The target is a universal stress protein from Halobacteria, or possibly one domain of it. The site spans a strand near its C-terminus and the neighboring helices and loops.

Target sequence: MVVIAAVDRSARSSGVVERGAELADAFEDELHVVHVLSVAEFRDIQLSTVEDSTTQIDVDRVESVAAEQAADAAEAVDRPSQAVGLVGDPSNVLLEYAEEVDARYVVLGPRRRSPAGKAVFGSTSQSVILNAPCPVVTTMLEE

The starting minibinder has 63 residues: MLAYFLEPGVYLIVPDDHPLIKNAEKSFEKAKEELKSILKGVKEVEVVPSSIAKAYLKELEKQ

Predicted complex (target, then binder):
């Protein structure tokens, strides 16, 4: 089966990948490190780095950029993993992927901590928590 | 409410139609012990049905 580590671009993704690796090792599963970009996020990244005003969106390019982010996050562990880039509505494509690969677990973390020190889950994480086809593991051990 | 969800551990959120929900008292305890043995440095695991997690998330959105 597969353990999914759902990562974003933050430093907190290392903790998510580490937990995913521990689960994948225990069950002898594949570890898939998955990053989802919305089209809007890709456009914002492109504008901030290359000033390219041609706005035609290429799904394969967006997926490749997302996969590169997943690969960067996967460096948190010293084991084989698959870096997966997806594009679209983040919660929908992640849930579809989890069902497609028959995931055993989806691992995710909060978007950030509030000023009161409590975790803040974004809409993507909340939707995954509520709708995943498999158990979801959330972790808050380190930032 | 979510402060307890975060401190100091891991939450396993289980879909309401998942096999773990059947015989939940025994299966949840087994899942807790299994995850504590797998996840390094984790002392507490809470196992929560997704319908209960929905209530927690809704309460967090209140001021």

All structures and binding outcomes here are computed estimates, and none has been tested by experiment.

In the starting model, the binder's second strand pairs with the target's, joining Y11 to target T138 and I13 to target V136 through backbone hydrogen bonds. The binder's first helix lies against target R19, E22, L23, A26 and F27, and its second against target Q126 and L130. Each design changes the best binder so far, called the reference, which at first is the starting sequence.

What happens when design 1 combines A3I, I13L and E61D?

Prediction: The combination is damaging. In the reference, A3 on the first strand has no steady contact, I13 rests against target I129, and E61 on the second helix grazes target Q126. The variant cannot be placed reliably. Leucine lacks the branching near the backbone that suits isoleucine to a strand, which may matter, but the three effects cannot be separated.

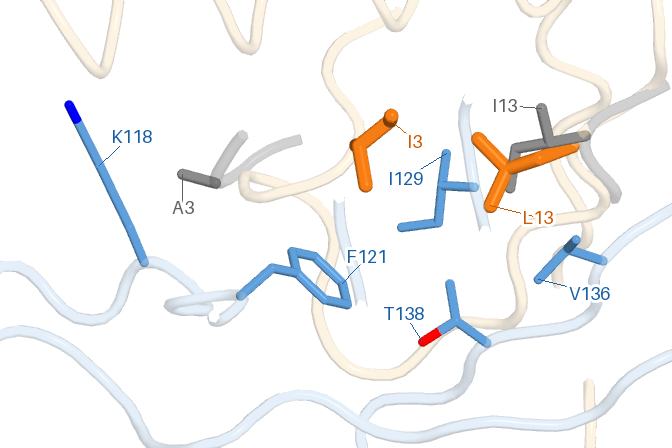
I13L and A3I near target K118, F121, I129, V136 and T138, with old side chains gray, new ones orange and target residues blue. These views use one predicted model apiece and draw its polar contacts as dashes; some don't hold up in repeat predictions, and the text doesn't count them.

How does design 2 fare with V10T and I13T, both on the pairing strand?

Prediction: This pair is damaging. V10 lightly touches target V137, T138 and T139, while I13 meets target I129. Threonine keeps their branching and adds a hydroxyl at each position. No dependable binding arrangement emerges, so there are no new contacts to explain the loss.

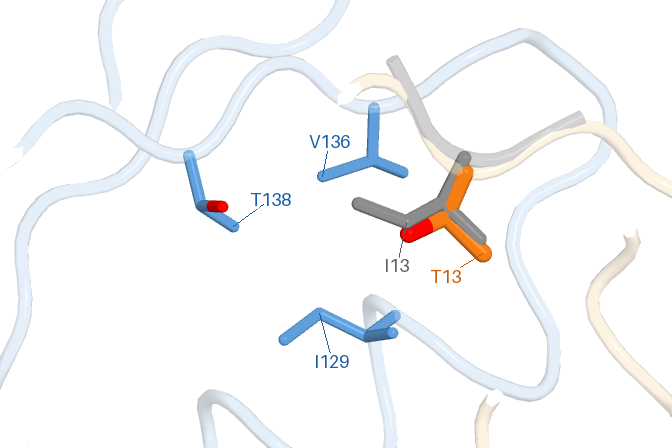
I13T with target I129, V136 and T138.

Design 3 makes V42P in a loop and L60I in the second helix. What follows?

Prediction: Damage to binding is expected. V42 only skims target R19, as L60 does target A119, yet the variant's position becomes uncertain. Proline restricts the backbone and isoleucine favors helices less than leucine does, so the cause may lie in the binder's own shape.

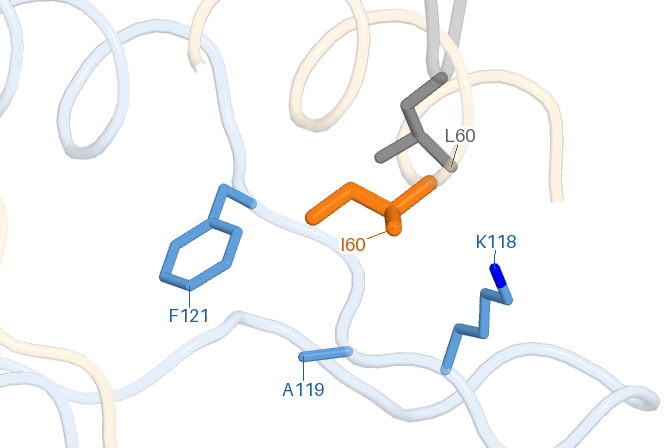
L60I with target K118, A119 and F121.

What of design 4, with Y11Q on the pairing strand and L57K in the second helix?

Prediction: Together they are damaging. Y11 bonds through its backbone to target T138, and L57 lies against target Q126 and L130. The variant has no well-defined placement. Losing an aromatic ring from the strand or putting a charge beside the target's leucine could each contribute.

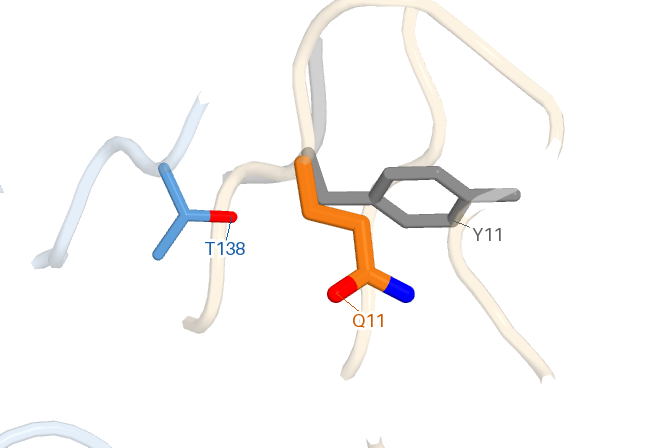
Y11Q with target T138.

Design 5 pairs H18N in a loop with A53L in the second helix. Which way does it go?

Prediction: The pair is advantageous, and design 5 becomes the reference. A53 hardly reaches target I129 and L130, whereas leucine settles against both, plausibly filling a hydrophobic gap. N18 makes less contact with target P135 than histidine did, and binder G9 gains a backbone hydrogen bond with target M140. Neither change is tested alone.

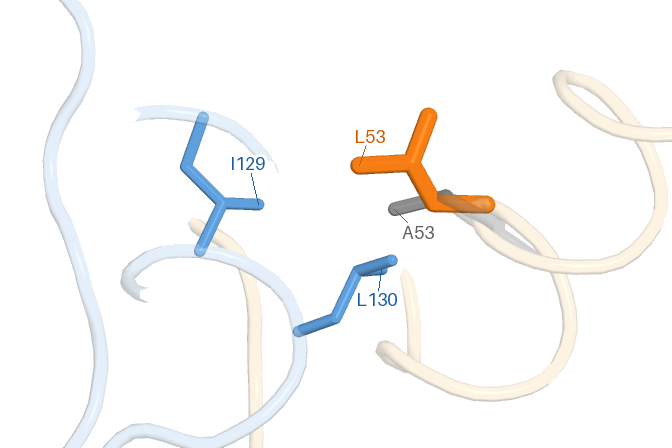
A53L with target I129 and L130.

What do V10T and the loop changes P49N and I52S do in design 6?

Prediction: They prove severely damaging. V10 has only glancing contact with target V137 through T139, and neither P49 nor I52 steadily touches the target. The variant finds no reliable position. The proline and isoleucine may support the binder's fold, though the contacts cannot establish this.

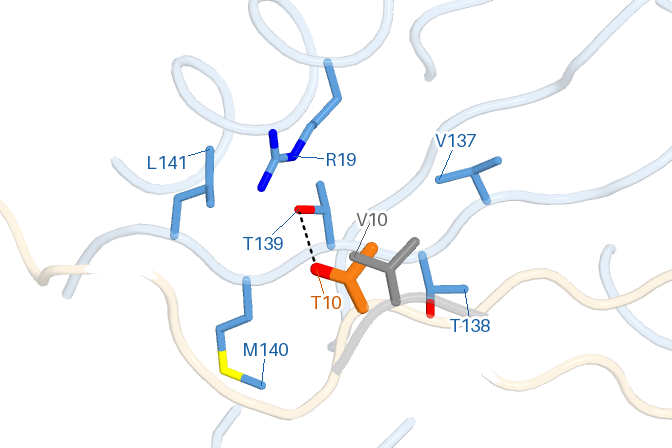
V10T with target R19, V137, T138, T139, M140 and L141.

And if design 7 combines V10T with the nearby loop changes L6P and P8H?

Prediction: This set is advantageous and is carried into the reference. T10 hydrogen-bonds to target R19 and T139, which valine's side chain cannot do. P6 gives up leucine's contact with target M140, and H8 brushes target R19 and T139 where proline brushed R113 and M140.

The binder also shifts. Its Y11 leaves target M140 to lie against A119 and F121, hydrogen-bonding to the A119 backbone, while its L12 loosens from target Y105 and P135. Since V10T also appears in designs 2 and 6, any benefit from it seems to depend on the accompanying changes.

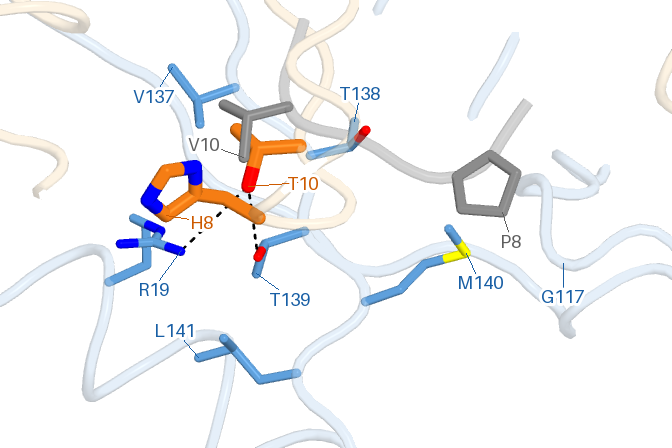
V10T and P8H with target R19, G117 and V137 through L141.

Design 8 puts phenylalanine in the pairing strand and the first helix, through Y11F and L39F. What is the result?

Prediction: The double change is damaging. F11 stays paired with target T138 but lacks the hydroxyl to bond with target A119, and it leaves A119 and F121 for M140. F39 keeps leucine's contact with target R19 and adds E22, while binder T10 loses its bond to target T139. The missing hydrogen bonds are a plausible cause, without singling out either change.

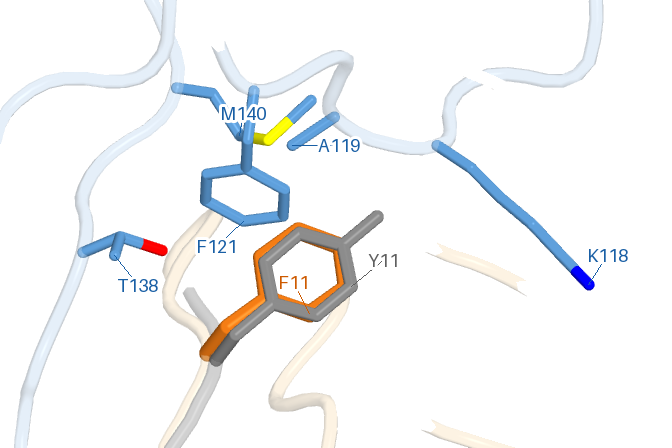
Y11F with target K118, A119, F121, T138 and M140.

What does S27N, in the first helix, do on its own in design 9?

Prediction: It is tolerated, with essentially no change, and design 7 remains the reference. Serine and asparagine both just brush target P135, whose nonpolar ring offers a polar side chain little.

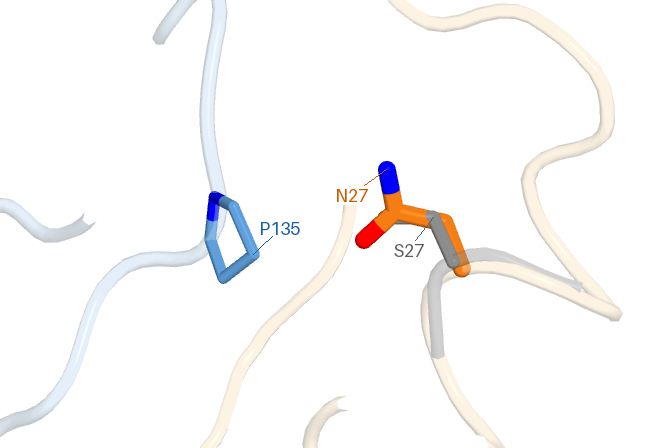
S27N with target P135.

How does design 10 respond to P15I and D17E in a loop, plus E34H in the first helix?

Prediction: Heavy damage is the computed outcome. In the reference, P15 rests on target L130, D17 grazes it, and E34 lies against target F27 while hydrogen-bonding to target Y105. The variant's placement is unresolved. Losing the rigid proline or the glutamate's hydrogen bond could be responsible.

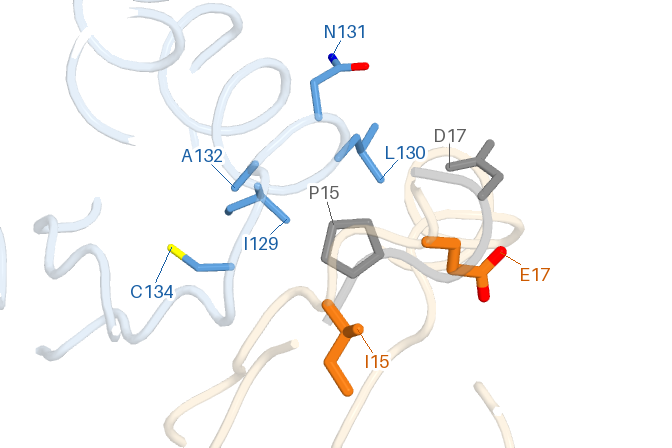
P15I and D17E, laid onto the earlier design's pose, with target I129, L130, N131, A132 and C134.

Design 11 brings together I21L in a loop and I38T and L53K in the helices. Where does that lead?

Prediction: The three are damaging as a group. L21 keeps target P133 but loses C134. T38 trades target F27 for E22 and L23, retaining A26, and K53 abandons leucine's contact with target L130. Binder Y11 also loses target A119 and F121, and binder K30 approaches the like-charged target R104. Polar side chains probably suit these hydrophobic patches poorly.

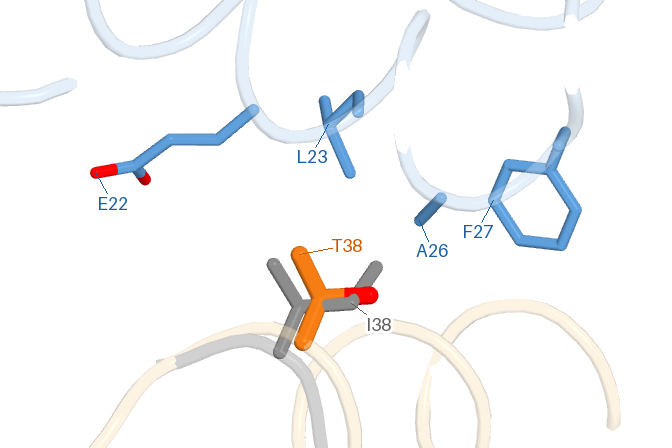
I38T with target E22, L23, A26 and F27.

What happens when design 12 makes I13T alone?

Prediction: The change is advantageous, giving a new reference. T13 preserves the contact with target I129 and the strand pairing with target V136, and adds a hydrogen bond to the V136 backbone. Threonine seems to fit because it supplies a hydroxyl while keeping a branched shape. Binder P15 also gains target N131 and A132. Design 2 carries both T10 and T13 on the starting sequence, so the surrounding residues evidently matter.

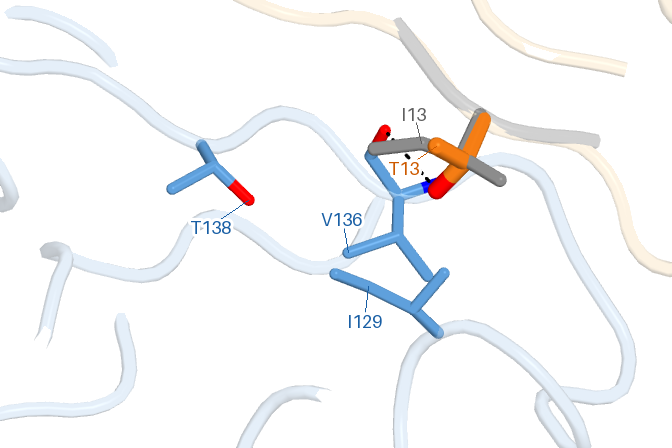
I13T with target I129, V136 and T138.

Does E29Q, in the first helix, alter design 13?

Prediction: Binding is about unchanged, so the change is tolerated but not kept. Neither side chain steadily contacts the target, which probably explains why removing the charge matters so little.

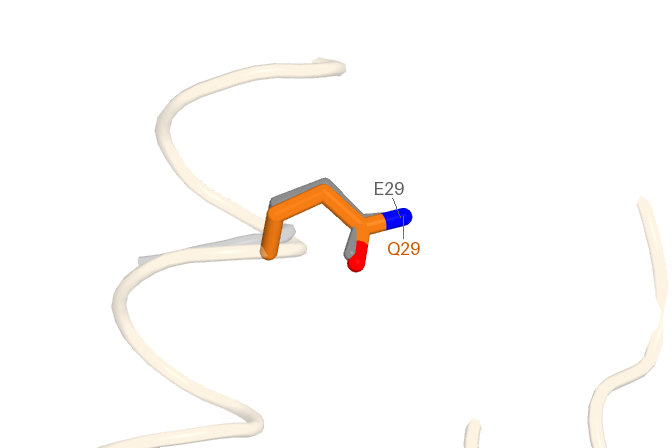
E29Q, with no target residue close enough to be drawn.

Design 14 changes the same helix with S27T and A31G. How does it compare?

Prediction: It is advantageous and takes over as the reference. T27 sits against target P135, which serine only grazed. G31 gives up alanine's packing on target Y105 and P135, retaining a faint touch on Y105. Threonine's methyl group may suit the proline ring, and glycine may let the helix approach, but their contributions are not isolated.

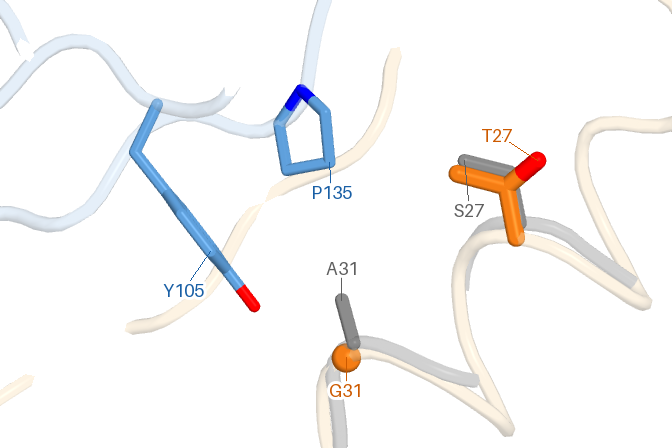
A31G and S27T with target Y105 and P135.

What do T13R on the pairing strand and G31F in the first helix bring to design 15?

Prediction: They are strongly damaging. R13 keeps the strand pairing and the contact with target I129, but exchanges threonine's extra bond to the target V136 backbone for one to the I129 backbone. F31 presses against target Y105 and P135. Meanwhile, binder T10 loses target R19, V14 loses target P135, and P15 slides from target L130 toward C134 and P135. The added bulk may displace the strand.

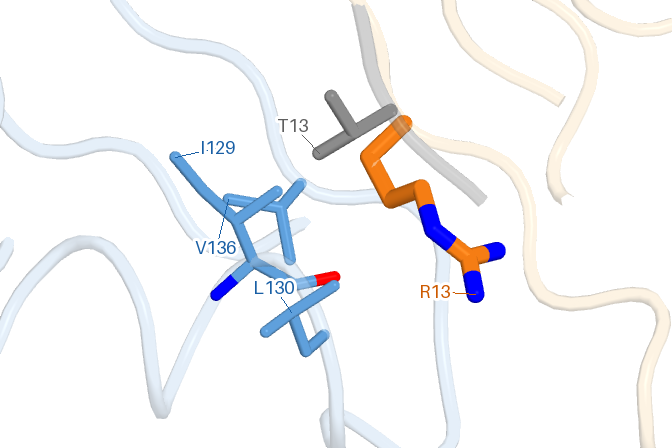
T13R with target I129, L130 and V136.

How does design 16 do with L12K on the pairing strand, D17A in a loop and K54L in the second helix?

Prediction: The damage is large. In the reference, L12 lightly touches target Y105 and P135 through V137, D17 skims target L130, and K54 lies against it. The variant cannot be positioned with confidence. A charge at position 12, beside mostly hydrophobic residues, is one possible cause.

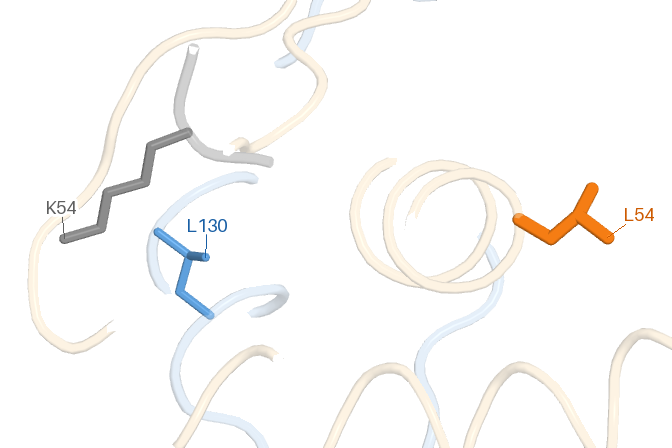
K54L, laid onto the earlier design's pose, with target L130.

What comes of P15A in a loop and Y56K in the second helix, in design 17?

Prediction: This pair is severely damaging. P15 nestles against target L130, N131 and A132, which alanine only grazes. Y56 brushes target K118, whereas K56 makes no steady contact. Binder Y4 also loses K118, and binder E46 loses its salt bridge to it. Poorer filling at position 15 and a positive charge near the target's lysine could both contribute.

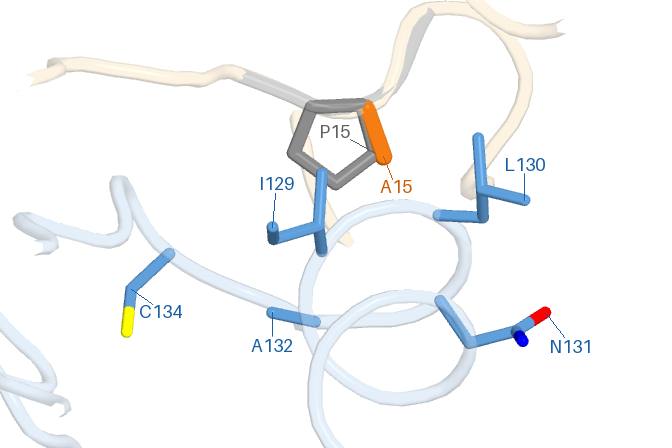
P15A with target I129, L130, N131, A132 and C134.

What does L39N, in the first helix, do in design 18?

Prediction: It is damaging. Leucine lies against target R19, and asparagine hydrogen-bonds to it instead. Binder L57 gains target L130, but T10 loses its bond to target T139 and I38 leaves target F27. The new hydrogen bond apparently fails to repay the lost packing and the disturbance nearby.

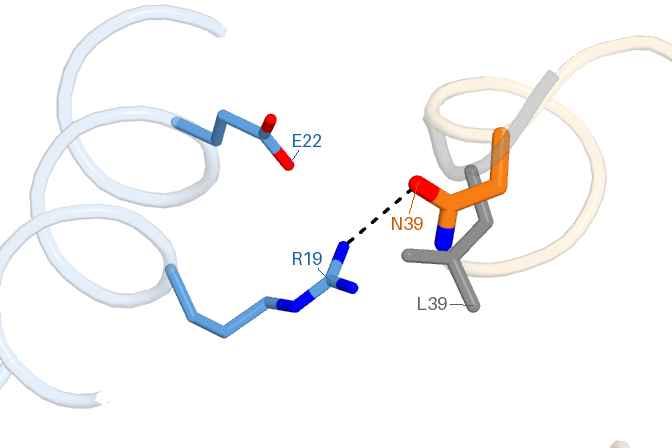
L39N with target R19 and E22.

The best overall is design 14, which carries L6P, P8H, V10T, I13T, H18N, S27T, A31G and A53L. It is predicted to bind far better than the start, with a confidently modeled interface.

Final sequence: MLAYFPEHGTYLTVPDDNPLIKNAEKTFEKGKEELKSILKGVKEVEVVPSSILKAYLKELEKQ

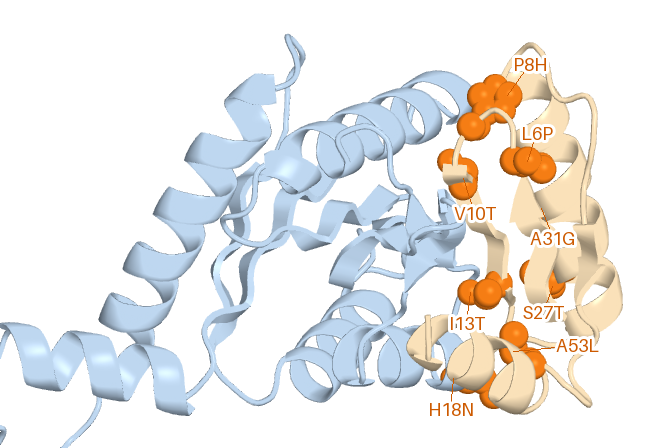
The whole final complex, with the target pale blue, the binder pale orange and side chains that differ from the start as orange spheres.

What, then, does this target want from a binder? The predictions favor a strand whose positions 9, 11 and 13 pair with target M140, T138 and V136. Its side chains add hydrogen bonds: T10 to target R19 and T139, Y11 to the target A119 backbone, and T13 to the target V136 backbone. The threonines are favored only in a suitable setting, and T13 is the one gain isolated by a single change.

Around that strand, the models favor close packing: P15 against target L130 through A132, T27 against target P135 with a small residue at 31, I38 against the target helix bearing F27, L39 against target R19, and leucines at 57 and 60 against target F121. Leucine at 53 is also part of a favored pair. Polar contacts complete the interface, linking binder N18 to the target N131 and A132 backbone, E34 to target Y105, E46 to target K118 and E61 to target R111.

The predictions disfavor asparagine at 39. More tentatively, because these changes come in groups, they argue against bulk at 13 and 31, replacing Y11 or P15, threonine at 38, and lysine at 12, 53, 56 or 57.